# A nanobody against the helix and strand edge of acylphosphatase

A glutamate almost at the beginning of the chain marks one end of a binding site on a bacterial acylphosphatase. From there, the site extends over a helix bearing both greasy and charged side chains to a strand with exposed backbone. A nanobody of 125 residues was modelled against this surface.

Target sequence: MERLAVRFTGLVQGVGFRMTAQAVAKDLRLTGWVRNEADGSVLMHVQGPPEVLARCLEQIPRKTFGRVDNAQSSPLPVERDETGFEIRH

Starting nanobody: QVQLVETGGGLVQAGGSLRLSCAASGRLFALLPVAWFRQAPGTEREFVALISFAGRTNYADSVKGRFVISRDNDKNMAYLQMNSLKSEDTAIYYCGASNSWHRDGFGNPDKYNYWGQGTQVTVSS

The two are predicted to dock like this:
């Protein structure tokens, strides 16, 4: 069980990106949240097994109607008892 | 932190094969794009091959059809299978890894955060 902060840049706001990220994460049974940032990027916190996290990070850029130019990841402490994957504002 | 160590270099005759290994330390290796670069004396580091964290691959034109990059995330390993070796393949081969996935510019060594020490490959005629 690992947790990541992932920052997506590119054409990622105003294109349904957070909905895509939520759908992918839910299908993979990952927990966390995704939020638009003031600088035009999208920040995601996502938690699950490392191999499932890798699948998530591969699928989101493929399924978005936007365009991901870069995805920067950093490790985070695991959140105990987290459920679901939400869109935050 | 990720530490990378290359092994498997050596002397091989032209037309031969060699398999390079990149051993990684760190629990998050499965989440990093990994690439091989090479450098001959008097040249800049040249992109060879990339494997994403999900297993998608890219190759330099000079090695397509001859080299195969792969990874084993359970063992924290990446590999470069080099077949049909030519004298121009002689170089120090470096394994690199990145905290970031990039749509473009993955052939730029500045996009990689972690490097091994390199392993020498020498192809004799």

All structures and outcomes here were computed, with a prediction rather than an experiment deciding how each design fared. Residues are numbered sequentially along each chain, not by an antibody scheme.

At the start, the nanobody's first binding loop, CDR1, reached target Glu2, Leu4 and the near end of the helix. CDR2 lay farther along the helix, and CDR3 followed the strand from target Arg67 to Ser73. A script chose the swaps, all in the nanobody, and made each on the baseline, the best design up to that point.

## CDR1 and CDR2 along the helix

With Leu31→Val in CDR1, predicted affinity rose, and this design became the baseline. The leucine had touched target Leu4, Leu53 and Ala54; valine kept all three and added Leu57. Binder Leu28, Ala30 and Phe53 also gained contacts, with target Leu4, Pro50 and Glu58 respectively. The shorter hydrophobic side chain probably let the loops settle closer to this greasy patch.

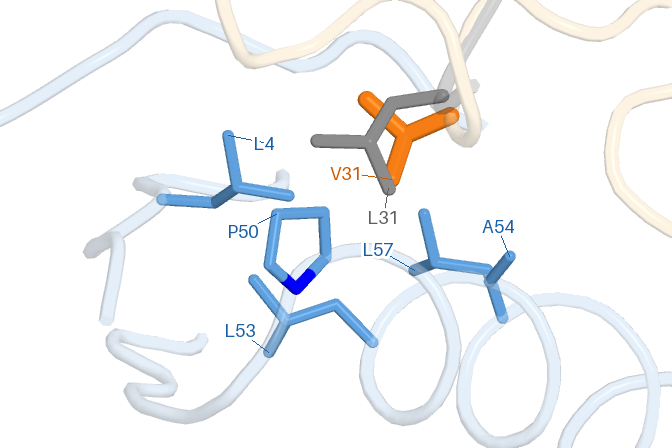
Leu31→Val, with the old side chain in gray, the new one in orange, and target Leu4, Pro50, Leu53, Ala54 and Leu57 in blue. Throughout, dashed lines are the polar contacts of just the one model drawn; the description keeps to bonds found in a majority of the models.

Ala54→Val, in the binder's CDR2, was expected to hurt. Either side chain rested against target Glu58, but with valine the neighbouring binder Phe53 lost its own contact there. Binder Trp101 picked up target Asn70, evidently without compensating. A branched side chain may have been too bulky this close to the helix.

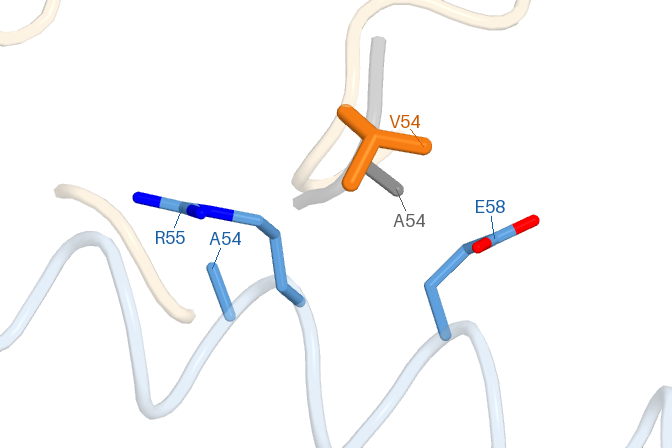
Binder Ala54→Val beside target Ala54, Arg55 and Glu58.

Predicted affinity fell sharply with Arg27→Met in CDR1. Arginine had lain against target Glu2 and formed a salt bridge with it, whereas uncharged methionine found no lasting partner. Binder Ala30 also lost target Pro50, and binder Val31 lost target Leu53 and Ala54. The charge pair seemed to hold the rest of the loop in position.

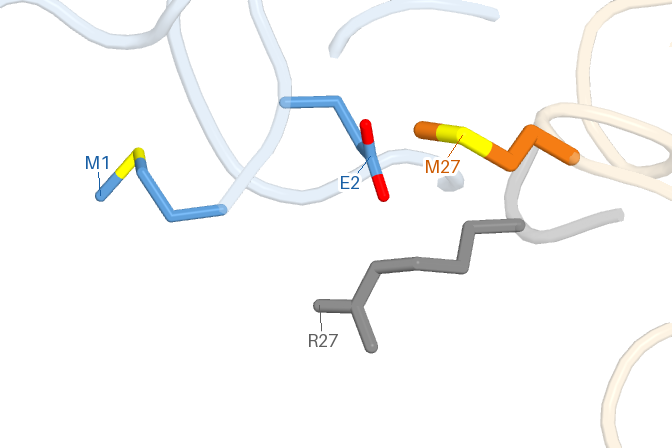
Arg27→Met near target Met1 and Glu2.

Arg56→Lys, in CDR2, left predicted affinity about the same, so the baseline stood. In that baseline, the arginine merely sat near the like charge of target Arg62. Lysine made no consistent contact, suggesting that little had been at stake.

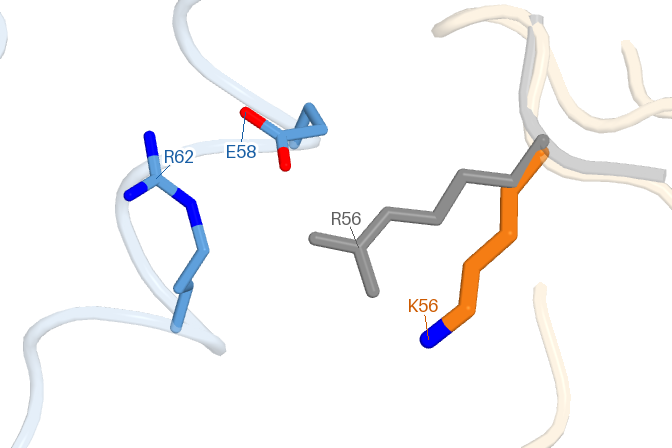
Arg56→Lys near target Glu58 and Arg62.

The double swap Arg27→Lys/Phe53→Val made the nanobody less likely to bind, by the model. Lysine still touched target Glu2 but formed no salt bridge, despite its positive charge. In CDR2, phenylalanine had covered target Ala54, Leu57 and Glu58, of which valine reached only Ala54. Either loss could have contributed, and this design could not separate them.

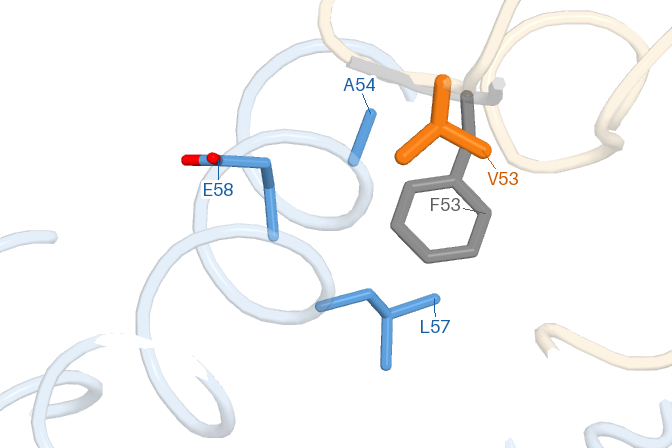
Phe53→Val beside target Ala54, Leu57 and Glu58.

The modelled interface was essentially unchanged in quality by Arg56→Ala, which was not kept. Alanine removed the positive charge near target Arg62 and had no stable contact of its own. Taken with the lysine result, this implied that neither length nor charge mattered much at binder position 56 in this baseline.

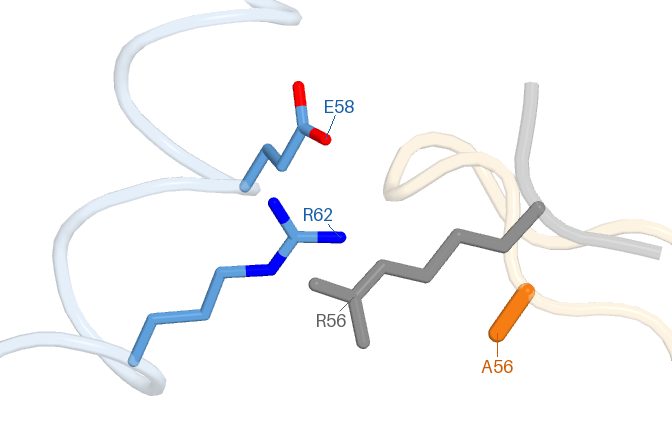
Arg56→Ala near target Glu58 and Arg62.

## The CDR3 strand pairing and the CDR1 patch

Asn99→Ser/Arg103→Ser, both in CDR3, was expected to hurt severely. Binder Asn99 had formed a hydrogen bond, backbone to backbone, with target Ser73. Binder Arg103 had done the same with target Asp69, while also lying against Arg67 and Asp69. With two serines, the model could no longer place the nanobody reliably. Serine can make the same backbone bonds, so the original side chains perhaps helped position the loop, though neither swap could be blamed individually.

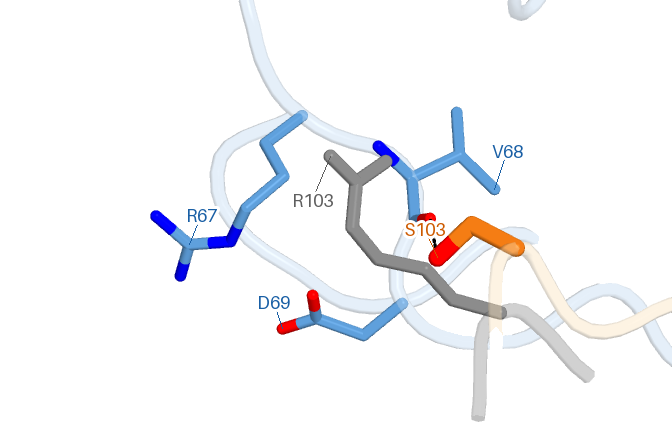
Arg103→Ser with target Arg67, Val68 and Asp69.

The modelled interface deteriorated badly after Leu28→Ala in CDR1. Leucine had spanned target Glu2, Leu4 and Pro75, but alanine only grazed the first two. Binder Arg27 also stopped nestling against target Glu2. A methyl group was apparently too small to fill this space and support its neighbour.

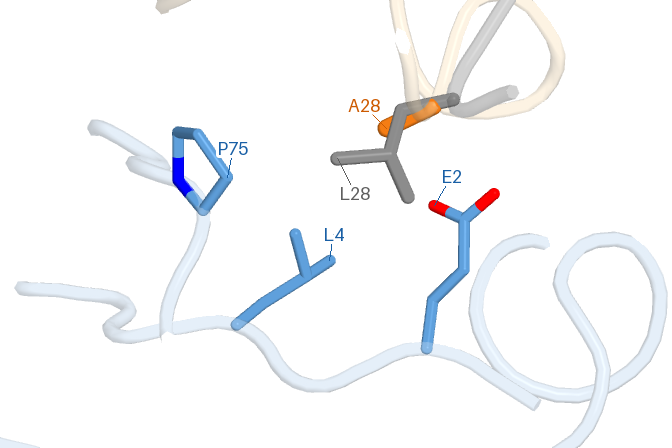
Leu28→Ala facing target Glu2, Leu4 and Pro75.

Leu28→Ile/Arg56→Asn also brought a steep fall in predicted affinity. Isoleucine retained target Leu4 and Pro75 but missed Glu2. Asparagine replaced the like-charge pairing with a hydrogen bond to target Arg62, and binder Trp101 gained target Asn70. Because position 56 had tolerated two other swaps, isoleucine was the likelier culprit, although it was not tested alone. Its branch next to the backbone may have fitted poorly where leucine's more distant branch fitted well.

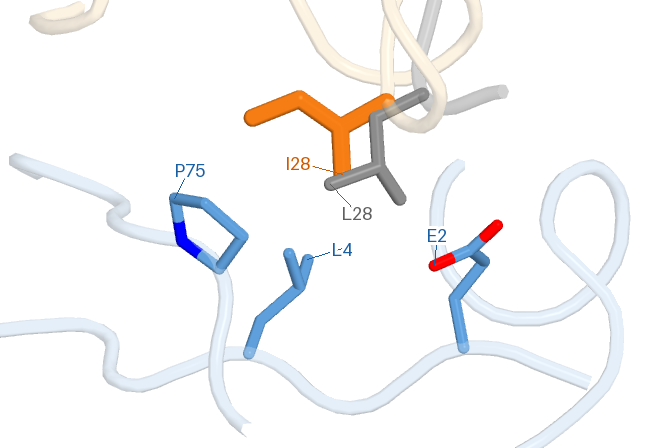
Leu28→Ile facing target Glu2, Leu4 and Pro75.

For Val31→Leu/Asn99→Thr, the model rated binding less likely. Restoring leucine cost position 31 its contact with target Leu57, and binder Leu28 and Ala30 lost target Leu4 and Pro50. In CDR3, threonine preserved the backbone pairing with target Ser73 and added hydrogen bonds to Ser73 and Gln72. The return to leucine could by itself have explained the decline, so threonine's own effect remained uncertain.

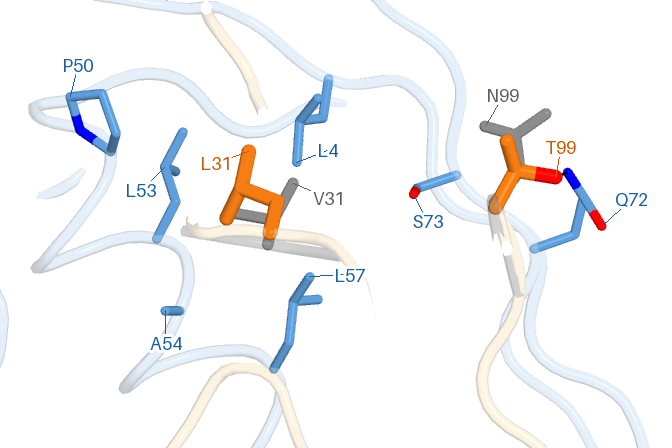
Val31→Leu/Asn99→Thr with target Leu4, Leu53, Leu57, Gln72 and Ser73.

Arg103→Pro in CDR3 left the nanobody far less likely to bind, by the model. The contacts with target Arg67 and Asp69 disappeared, including the backbone hydrogen bond, and proline only brushed Val68. Across the site, binder Val31 lost target Leu57 and binder Phe53 lost target Glu58. Proline has no backbone NH, restricts the chain's shape and lacks arginine's reach, any of which could have disturbed the strand pairing.

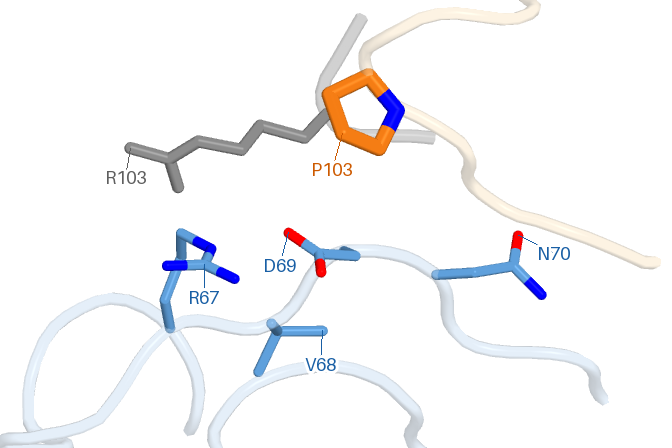
Arg103→Pro against target Arg67, Val68, Asp69 and Asn70.

Predicted affinity dropped heavily with Ala54→Pro/Arg103→Asp. Binder Ala54 had touched target Glu58 and binder Arg103 had lain along the strand, but now no trustworthy binding arrangement emerged. Proline might have distorted CDR2, and aspartate might have been repelled by target Asp69. The effects could not be separated, but replacing Arg103 had accompanied a large loss each time, despite its closeness to positively charged target Arg67.

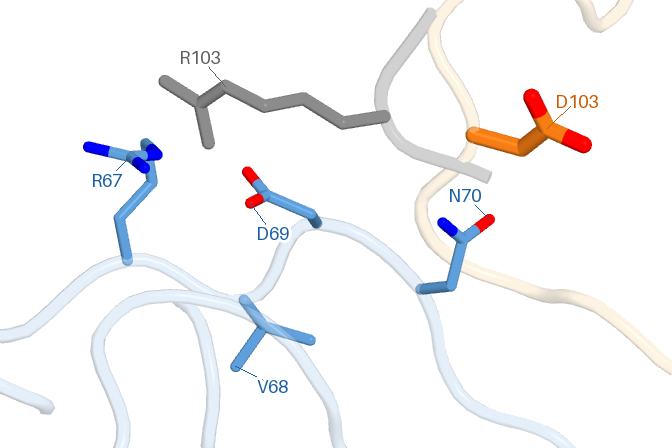
Arg103→Asp with target Arg67, Val68, Asp69 and Asn70.

## Aromatic side chains and the rim of the helix

Phe53→Tyr in CDR2 improved the modelled interface and was carried forward as the baseline. Tyrosine kept the ring's contacts with target Ala54 and Leu57 while giving up Glu58. Its hydroxyl may have suited a partly exposed location, but no new hydrogen bond appeared, and the contacts did not explain the gain.

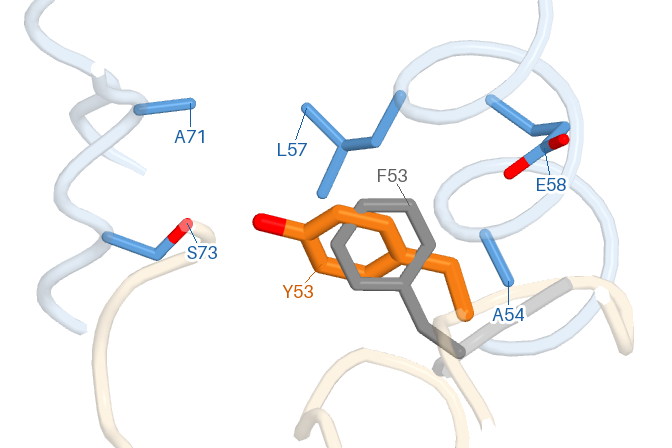
Phe53→Tyr among target Ala54, Leu57, Glu58, Ala71 and Ser73.

Ser52→Gly/His102→Tyr was expected to help, and both swaps entered the baseline. In CDR2, glycine gave up serine's hydrogen bond to target Glu58. In CDR3, tyrosine rested against target Asn70, to which histidine had hydrogen bonded. Binder Ala30 gained target Glu51, binder Ala54 gained target Arg55, and binder Tyr53 shifted its contact from target Ala54 to Glu58. A closer overall fit seemed to outweigh the lost hydrogen bonds, though neither swap could be credited alone.

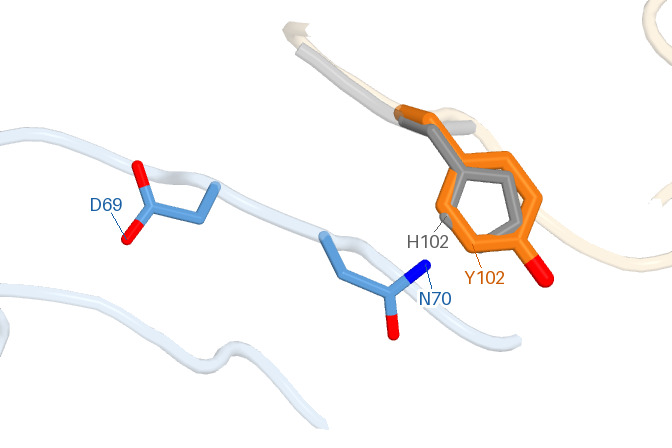
His102→Tyr beside target Asp69 and Asn70.

With Ala30→Asn in CDR1, the modelled interface deteriorated greatly. Alanine had sat snugly against target Pro50 and Glu51, whereas asparagine made only glancing contact with Pro50 and Ala54. Binder Val31 lost target Leu57, binder Tyr53 slipped from target Glu58 back to Ala54, and framework Asn73 lost its hydrogen bond to target Glu51. A new contact between binder Arg56 and target Arg62 did not make up for this. The larger, polar side chain probably pushed the loop off the helix.

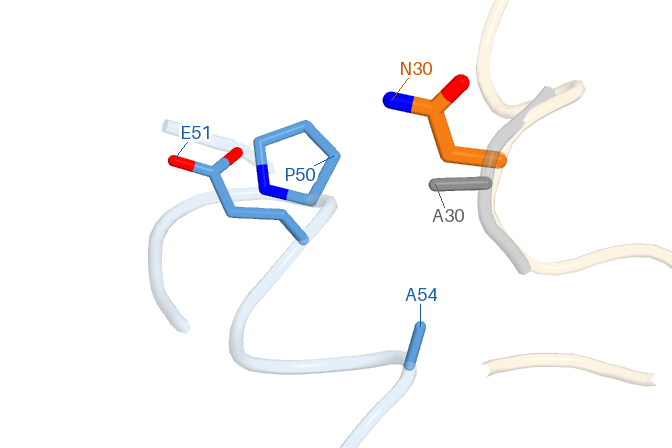
Ala30→Asn beside target Pro50, Glu51 and Ala54.

Trp101→Phe in CDR3 lowered predicted affinity. Hydrogen bonds involving the backbone persisted with target Asn70 and Ala71, and binder Tyr53 regained target Ala54. However, the smaller ring no longer reached target Val68. Tryptophan thus appeared to supply hydrophobic contact that backbone pairing could not replace.

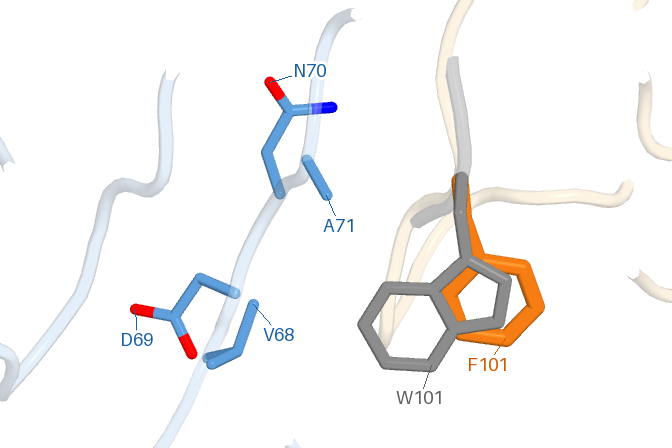
Trp101→Phe along target Val68, Asp69, Asn70 and Ala71.

Returning to phenylalanine in CDR2 with Tyr53→Phe was expected to hurt, and tyrosine stayed. Both rings touched target Leu57 and Glu58, but without the hydroxyl, binder Ala54 lost target Arg55 and binder Arg56 lost its close contact with target Glu58. Tyrosine had now been favored in two backgrounds, possibly through a subtle effect on how the loop sat.

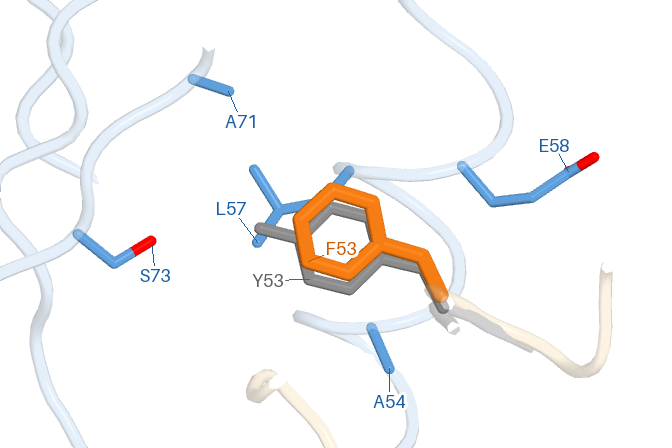
Tyr53→Phe among target Ala54, Leu57, Glu58, Ala71 and Ser73.

## The whole interface

The best design carried Leu31→Val/Ser52→Gly/Phe53→Tyr/His102→Tyr. Its predicted affinity was far above that of the starting nanobody, and its interface was modelled with confidence. In this complex, binder Arg56 and Arg103 formed salt bridges with target Glu58 and Asp69 respectively.

Final nanobody: QVQLVETGGGLVQAGGSLRLSCAASGRLFAVLPVAWFRQAPGTEREFVALIGYAGRTNYADSVKGRFVISRDNDKNMAYLQMNSLKSEDTAIYYCGASNSWYRDGFGNPDKYNYWGQGTQVTVSS

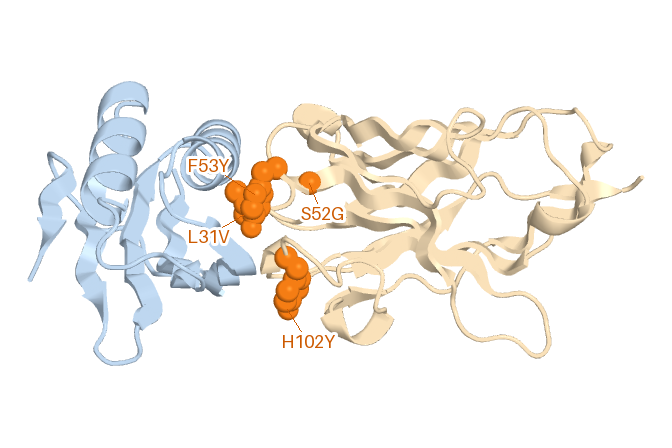
The final complex, with the target in pale blue, the binder in pale orange and the side chains that differ from the start as orange spheres.

## What the target wants from a binder

In CDR1, the predictions favored arginine at position 27 to pair with target Glu2, and leucine at 28 to span target Glu2, Leu4 and Pro75. They preferred a small alanine at 30 against target Pro50 and Glu51, and a compact valine at 31 on the patch around target Leu4, Leu53 and Leu57.

In CDR2, they favored tyrosine at 53 over target Leu57 and Glu58, with alanine at 54. Position 56 was tolerant when tested singly, although that was in an earlier baseline. In CDR3, they favored backbone pairing with target Asp69, Ala71 and Ser73, supported by tryptophan at 101 reaching target Val68 and arginine at 103. Glycine at 52 and tyrosine at 102 were supported only as a pair.

The swaps to avoid, by these predictions, were those that removed the salt bridge to target Glu2, shrank binder Leu28 or Trp101, enlarged binder Ala30, Val31 or Ala54, or replaced binder Arg103. Added hydrogen bonds did not guarantee a gain, and the favored designs generally combined close-fitting side chains with an intact strand pairing.